# Nanobody mutants against a YceI-like protein

The target is a lipid/polyisoprenoid-binding YceI-like domain-containing protein from Bacteroidota.

Target sequence: MKNLMLTCIVLFTTPIIAQTKTHILNTEQSVINWQGSYSFSFSEHRGTVQFKKGSLITTDGNIINGTFVIDMTTISNEDYLKGWGPVKHLRNKDFFDVDSFPEASLVITSINYFKNTNTHEVFANLKIKGISKPVKFYANVDGNKKTFKTKFIIDRTRWGITYNNELKDKTISDAVEFDVLLQF

Starting nanobody, numbered sequentially along the chain: QVQLVESGGGSVQAGGSLRLSCAASGTTLGHLRTGWFRQAPGKEREGVAALVPLLGLGYYADSVKGRFTVSLDNAKNTVYLQMNSLKPEDTALYYCAARPYFFFWEVGEPRVVYWGQGTQVTVSA

Predicted starting complex, target first:
């Protein structure tokens, strides 16, 4: 009777583990600049609004998700002309209705990265005034500075913001322009 | 250097049609807010149509809505104003104008509006 000793060689393969990191938004060094304009003149109003909080999620250095909350109570106009107050109107019920909807939010749904131009094509859901709509924008990301920069425009009527002047020469454009810096 | 050159003006009888063209050089109109304006003798200049190409939005003055259409041909870098069912009150000097979007400006840069020279439209009864 021969006893066959079976030596089991266990091959240890190290699993390839995706490294997921959460990057917290620096709300004080981040800024949202906005611009509204009139349809039939090139006059505009500009201002800012602040983030309440936000984060990005990366896997192996690639951005896969992000969530941002905007504090609508911080909406302000640039104070270049004393005595006029478009900020009061923006806070009103017929515009942003800040008392009822003090927060807006953006949730990234997908990202396409274009290596040749170092450009991120970002798809997200933007919620304003309780209404969530898809948006698309392009972003430039600097991993060394931990910055995410984007410029885009929206049609405000998609969020039910349809206020307009009764004076026909003062018709307000539906386009709202944004210039955004995220610092992490 | 940015230039806007209008063409296609002329005289037409009421109910007729004209197409105005605004050809641009030194810029790409698809990256600009553009519009058509008009000024009749003794009146203030008024907006007629505006185009926001990035959103695909067109805006029209109430007096021309349903009769006029603004469009952009990116390949020719030209904005058009198609004017149908023309009325004598449409008689005016028509201007094309364009302005960059906010996010093309640097901090401290002047906000420039580019204007064409105008093209005359005359509608006879």
């Amino acid at each position: 009777m021969k006893n066959l000793m079976l030596t089991c060689i266990v091959l240890f393969t190290t699993p390839i583990i995706a490294q997921t990191k959460t990057h917290i938004l620096n709300t004080e060094q981040s800024v949202i600049n906005w611009q509204g304009s009139y349809s039939f003149s090139f006059s505009e109003h500009r201002g800012t609004v602040q983030f309440k909080k936000g984060s990005l999620i990366t896997t192996d250095g690639n951005i896969i998700n992000g969530t941002f909350v905007i504090d609508m109570t911080t909406i302000s106009n640039e104070d270049y002309l004393k005595g006029w107050g478009p900020v009061k109107h923006l806070r009103n019920k017929d515009f942003f209705d800040v008392d009822s909807f003090p927060e807006a939010s953006l949730v990234i749904t997908s990202i396409n990265y274009f290596k040749n131009t170092n450009t991120h094509e970002v798809f997200a859901n933007l919620k304003i005034k309780g209404i969530s709509k898809p948006v698309k924008f392009y972003a430039n990301v600097d991993g060394n500075k931990k910055t995410f920069k984007t410029k885009f425009i929206i049609d405000r009527t998609r969020w039910g913001i349809t206020y307009n002047n009764e004076l026909k020469d003062k018709t307000i454009s539906d386009a709202v322009e944004f210039d955004v810096l995220l610092q992490f | 250097q940015v230039q806007l050159v209008e063409s296609g003006g002329g005289s037409v009888q009421a109910g007729g049609s004209l197409r105005l063209s605004c050809a641009a050089s030194g810029t790409t109109l698809g990256h600009l807010r553009t519009g058509w304006f008009r000024q009749a003798p003794g009146k203030e200049r008024e907006g007629v149509a505006a185009l926001v190409p990035l959103l695909g939005l067109g805006y029209y003055a109430d007096s021309v809505k349903g009769r006029f259409t603004v469009s952009l041909d990116n390949a020719k870098n030209t904005v058009y104003l198609q004017m149908n069912s023309l009325k004598p009150e449409d008689t005016a000097l028509y201007y094309c104008a364009a302005r960059p979007y906010f996010f093309f400006w640097e901090v401290g840069e002047p906000r420039v509006v580019y204007w064409g020279q105008g093209t005359q439209v005359t509608v006879s009864a």

All structures and changes in binding described here come from computation, not measurement.

## 1. Binder positions 54 and 55

The first mutant changes Leu54 to Tyr and Leu55 to Pro in CDR2. Both leucines rest on target Ile153, and Leu55 also reaches Ile154, Asp155 and Ala175. It scores far below the starting design, which remains the current lead. No reliable binding pose emerges. Either edit could disrupt the fit to this largely nonpolar patch.

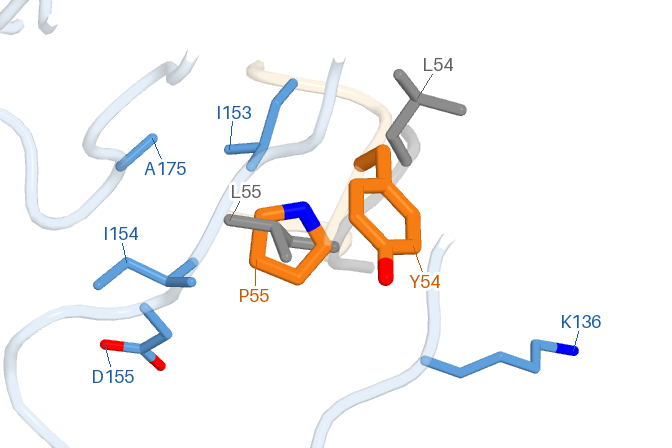
Leu54 to Tyr and Leu55 to Pro near target Ile153, Ile154, Asp155 and Ala175, with old side chains gray, new ones orange and target residues blue. These views use one predicted model apiece and draw its polar contacts as dashes; the text counts only contacts that most of the models share.

## 2. Binder positions 54 and 57

This mutant changes Leu54 to Val and Leu57 to Phe. These CDR2 leucines touch target Ile153 and Asp155, respectively. The pair scores far below the current lead, and the nanobody cannot be placed with confidence. Both replacements are hydrophobic, so shape may be the problem.

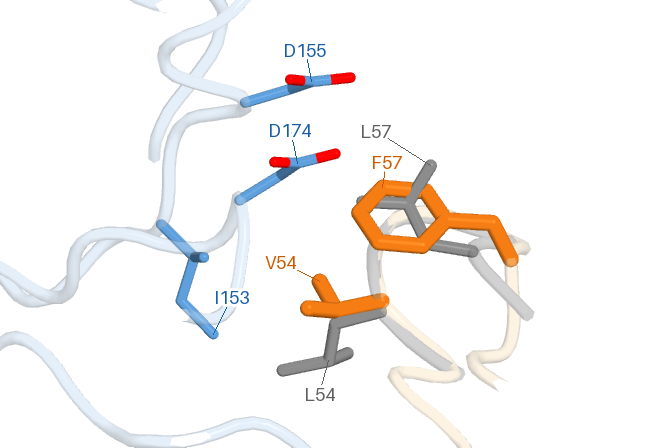
Leu54 to Val and Leu57 to Phe, with target Ile153, Asp155 and Asp174.

## 3. Binder position 105

The edit is Trp105 to Val in CDR3, where the tryptophan only grazes target Gln35, Glu44 and Lys151. Scoring above the starting design, this mutant becomes the current lead. Val105 makes no consistent target contact, and binder Asp62 and Arg111 stop packing against target Lys168 and Arg46, respectively. The contacts do not explain the gain, though shedding a bulky ring may help the loop settle.

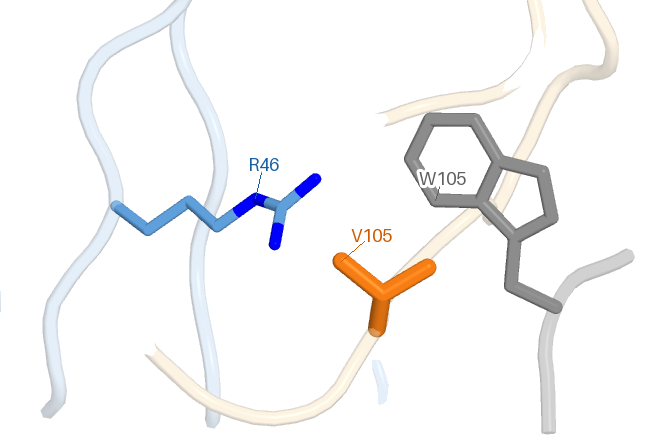
Trp105 to Val near target Arg46, with the old binder laid onto the new pose.

## 4. Binder positions 102 and 103

Two CDR3 edits come together, Phe102 to Leu and Phe103 to Leu. In the current lead, Phe102 touches target Lys151, Phe152, Ile153 and Glu177, with a backbone hydrogen bond to Glu177. Phe103 merely brushes Gln35, Arg46 and Glu177.

The mutant scores above the current lead and replaces it. Leu102 keeps the backbone bond and lies against target Gln35 and Glu177, while Leu103 meets Lys151. Binder Arg99 and Val105 gain hydrogen bonds to target Phe42 and Lys151, respectively, and the salt bridge to Glu177 passes from binder Arg33 to Arg111. Smaller side chains may seat the loop better on the target's strands.

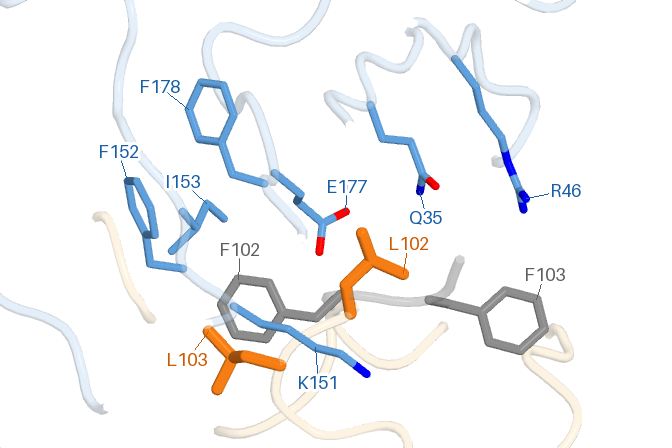
Phe102 to Leu and Phe103 to Leu, with target Gln35, Lys151, Ile153 and Glu177.

## 5. Binder positions 54, 55 and 102

Here the edits are Leu54 to Tyr, Leu55 to Asp and Leu102 to Gly. The CDR2 pair covers the patch around target Ile153, while Leu102 contacts Gln35 and Glu177. The result scores far below the current lead, with no dependable pose. Binder Asp55 might be repelled by target Asp155, and glycine might loosen CDR3, but the effects cannot be separated.

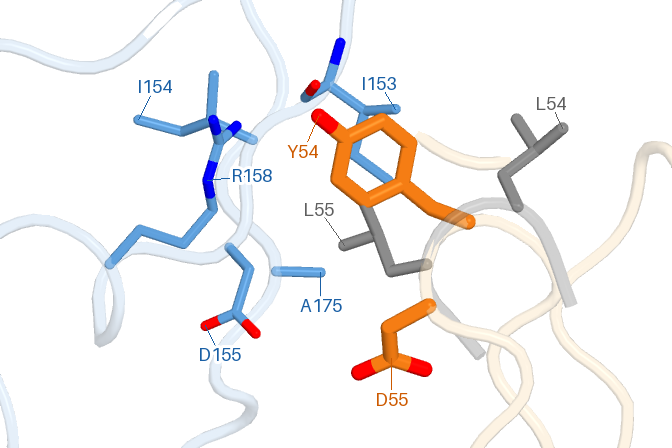
Leu54 to Tyr and Leu55 to Asp near target Ile153, Asp155 and Ala175, with the mutant laid onto the earlier design's pose.

## 6. Binder positions 102 and 113

This mutant changes Leu102 to Asn and Val113 to Asp in CDR3. The leucine touches target Gln35 and Glu177, and the valine touches Phe42. It scores far below the current lead. Asn102 keeps Glu177 but loses Gln35, and Asp113 stays against Phe42. Binder Arg111 loses its Glu177 salt bridge, although Arg33 gains one with target Glu44. Placing a charge against an aromatic ring is one plausible cost.

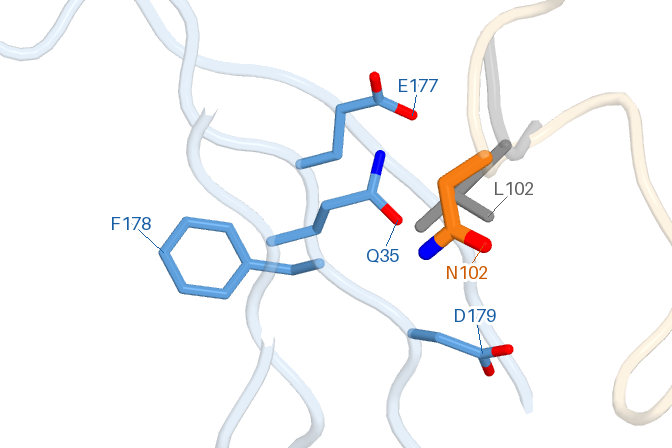
Leu102 to Asn, with target Gln35, Glu177, Phe178 and Asp179.

## 7. Binder position 102

A single edit, Leu102 to Val, shortens the side chain lying on target Gln35 and Glu177. This mutant scores below the current lead. Val102 keeps both partners and the backbone hydrogen bond, so no lost contact accounts for the drop. Leucine's longer reach may fill the site more snugly.

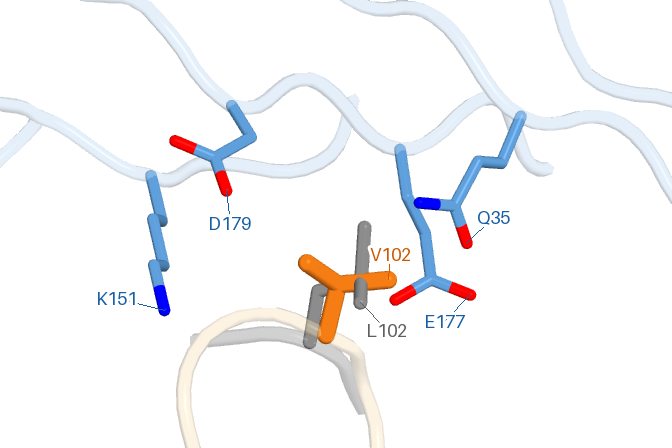
Leu102 to Val, with target Gln35, Lys151, Glu177 and Asp179.

## 8. Binder positions 99, 102 and 103

The CDR3 edits are Arg99 to Lys, Leu102 to Tyr and Leu103 to Pro. Arg99 contacts target Phe42 and forms a salt bridge with Glu44, Leu102 touches Gln35 and Glu177, and Leu103 touches Lys151.

Together they score far below the current lead. Lys99 preserves the arginine's contacts, Tyr102 spreads to target Asn33, Arg46 and Asp179, and Pro103 adds a backbone bond to Lys151. However, binder Val105 loses its bond to Lys151, and Arg111 its salt bridge to Glu177. The wider footprint may come with a strained loop.

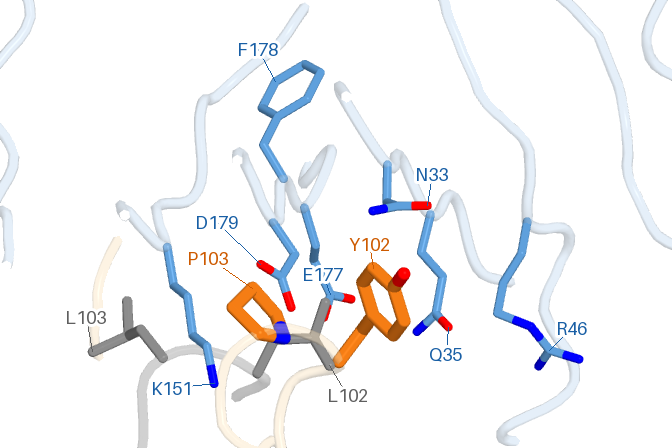
Leu102 to Tyr and Leu103 to Pro, with target Gln35, Arg46, Lys151 and Glu177.

## 9. Binder positions 34 and 101

This mutant combines Thr34 to Leu in CDR1 with Tyr101 to Leu in CDR3. Thr34 has no lasting target contact, while Tyr101 lies on target Ile153 and Glu177. It scores above the current lead, and both edits are carried forward. Leu101 retains Ile153, which binder Leu103 now also reaches. Binder Leu57 gains target Ala175, while Leu55 loses Ile154. Closer packing around Ile153 may help, as might an internal effect of Leu34, which stays off the target.

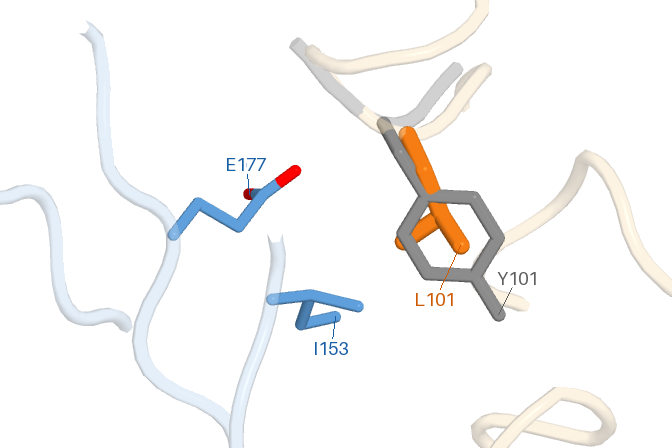
Tyr101 to Leu, with target Ile153 and Glu177.

## 10. Binder position 110

The edit Pro110 to Asp alters a CDR3 residue with no regular target partner. The mutant scores level with the current lead and is not kept. Asp110 also stays clear of the target, which probably explains why the charge is tolerated.

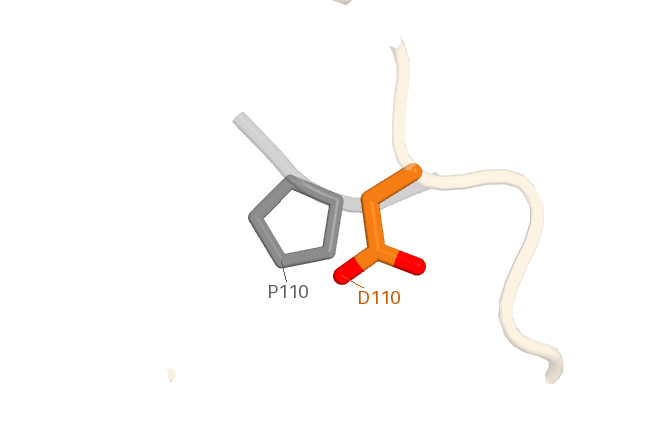
Pro110 to Asp, with no target residue close enough to be drawn.

## 11. Binder position 54

Leu54 to Val now appears alone, at a CDR2 position that only skims target Ile153. It scores about the same as the current lead, which stands. Val54 packs against Ile153, and binder Leu55 regains target Ile154. This tolerance points to Leu57 to Phe as the likelier problem in mutant 2, although the background differs.

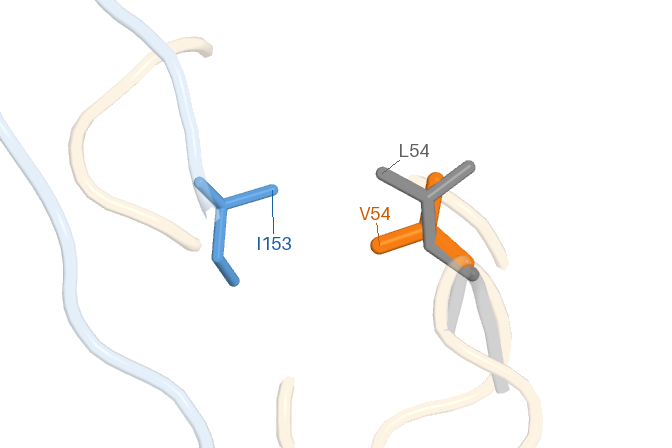
Leu54 to Val beside target Ile153.

## 12. Binder positions 32, 97 and 99

The edits are Leu32 to Tyr in CDR1, and Ala97 to Gly and Arg99 to Lys in CDR3. Leu32 has no stable target contact, Ala97 touches target Phe42, and Arg99 engages Phe42 and Glu44.

This mutant scores above the current lead and takes its place. Tyr32 remains away from the target. Lys99 keeps the Glu44 salt bridge and Phe42 backbone bond, despite nearing the like-charged target Arg46. Gly97 hardly reaches Phe42, but framework Trp115 now packs against it. Removing a methyl group may let the ring settle deeper, though no edit is isolated.

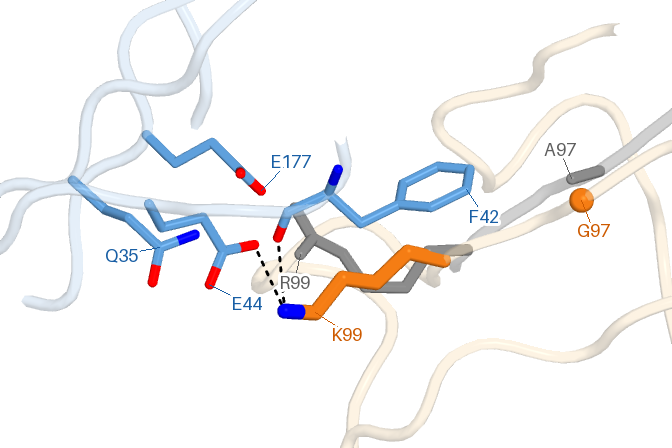
Ala97 to Gly and Arg99 to Lys, with target Gln35, Phe42, Glu44 and Glu177.

## 13. Binder positions 33 and 105

This mutant changes Arg33 to Gln in CDR1 and Val105 to Pro in CDR3. Arg33 hydrogen-bonds to target Ser37 and the Tyr38 and Ser41 backbone, and touches Phe42. The Val105 backbone bonds to target Lys151.

The pair scores on a par with the current lead and is set aside. Gln33 gives up only Ser37, and Pro105 bonds to target Arg46 instead. Binder Leu103 gains a bond to target Gln35, while Lys99 loses its bond to Phe42. These exchanges may roughly cancel.

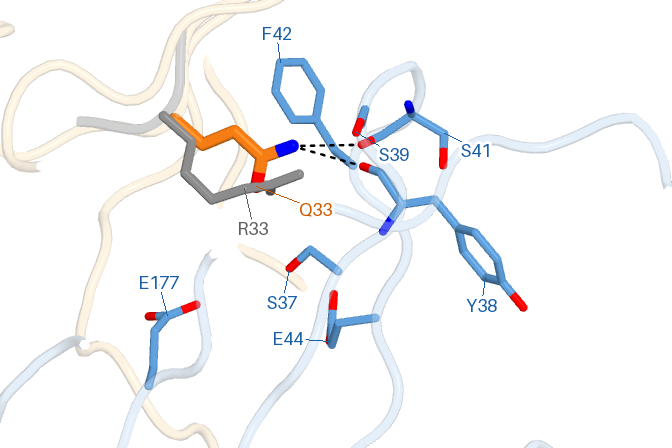
Arg33 to Gln, with target Ser37, Tyr38, Ser41 and Phe42.

## 14. Binder position 35

Gly35 to Pro replaces a CDR1 residue in marginal contact with target Phe42. The mutant scores below the current lead. Pro35 packs on Phe42, but binder Arg33, Asp62 and Lys99 lose their packing with target Phe42, Lys168 and Glu44, respectively. Proline may crowd the aromatic ring or distort the binder's backbone.

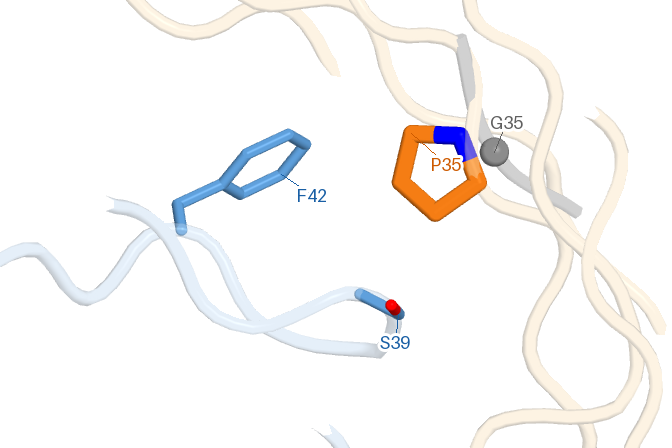
Gly35 to Pro, with target Ser39 and Phe42.

## 15. Binder position 59

The edit is Tyr59 to Asn in CDR2. The tyrosine touches target Ser39, Phe40 and Asp174, hydrogen-bonding to both the side chain and backbone of Asp174. It scores neither clearly above nor below the current lead, which is retained. Asn59 loses Asp174 but keeps the other partners and hydrogen-bonds to Ser39, which may compensate.

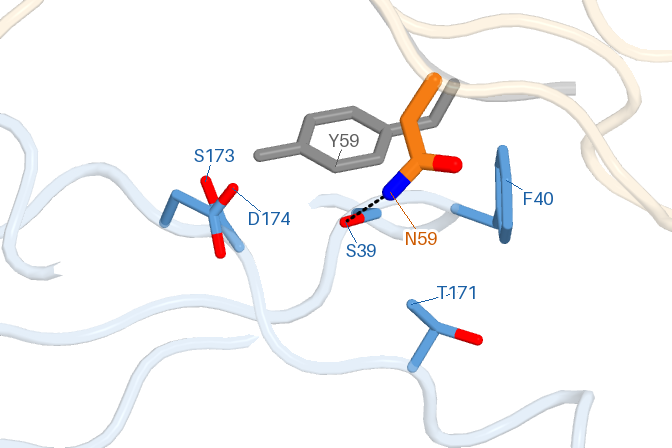
Tyr59 to Asn, with target Ser39, Phe40 and Asp174.

## 16. Binder positions 50, 101 and 102

This mutant changes Ala50 to Phe in CDR2, and Leu101 to Tyr and Leu102 to Tyr in CDR3. Ala50 touches target Phe40, Leu101 touches Ile153 and Glu177, and Leu102 touches Gln35 and Glu177.

It scores far below the current lead. Phe50 spreads across target Ser39 to Phe42, and both tyrosines keep the leucines' partners, with Tyr102 adding a backbone bond to Lys151. Binder Leu57 loses target Asp174 and Ala175, and Leu103 loses Ile153. The added bulk may displace neighboring contacts.

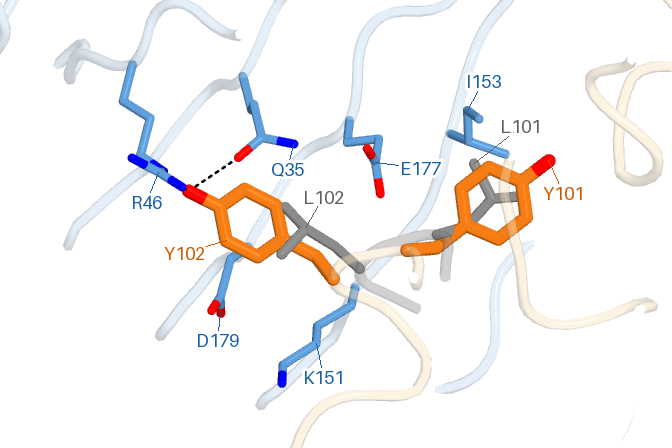
Leu101 to Tyr and Leu102 to Tyr, with target Gln35, Lys151, Ile153 and Glu177.

## Final design

Mutant 12 is the best overall, scoring far above the start with a confidently predicted interface. It carries Tyr32, Leu34, Gly97, Lys99, Leu101, Leu102, Leu103 and Val105.

Final sequence: QVQLVESGGGSVQAGGSLRLSCAASGTTLGHYRLGWFRQAPGKEREGVAALVPLLGLGYYADSVKGRFTVSLDNAKNTVYLQMNSLKPEDTALYYCGAKPLLLFVEVGEPRVVYWGQGTQVTVSA

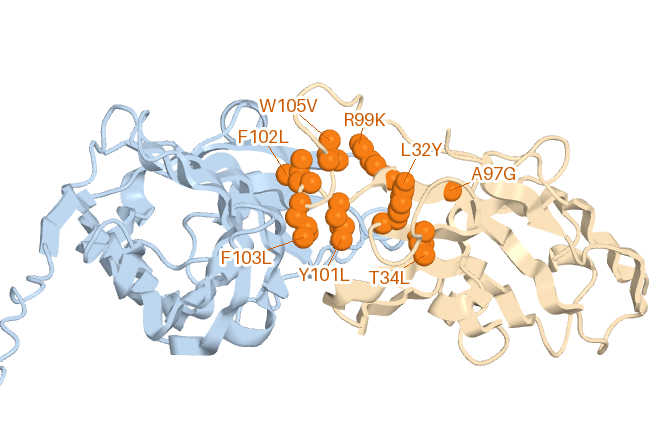
The final complex, with the target pale blue, the binder pale orange and side chains that differ from the start as orange spheres.

## What the target wants from a binder

The predictions favor a roomy, largely nonpolar cradle for target Phe40 and Phe42, formed by binder Phe37, Val113 and Trp115, with small residues at 35, 50 and 97. Along the target's strands, they favor leucines at binder positions 55, 57, 101, 102 and 103, covering Lys151, Ile153, Ala175 and Glu177. Leucine at 102 outperforms valine, and valine at 105 outperforms tryptophan.

In the modelled complex, basic residues at binder positions 99 and 111 pair with target Glu44, Arg111 also pairs with Glu177, and Asp62 pairs with target Lys168. Binder positions 33 and 59 supply hydrogen bonds and appear to accept smaller amides, while 54 tolerates valine and 110 aspartate.

The predictions disfavor proline at binder position 35. On the weaker evidence of combined edits, they also disfavor aromatics at 50, 54, 57 and 102, aspartate at 55 or 113, glycine or asparagine at 102, and proline at 55 or 103. Fit appears to matter more than the number of target residues touched.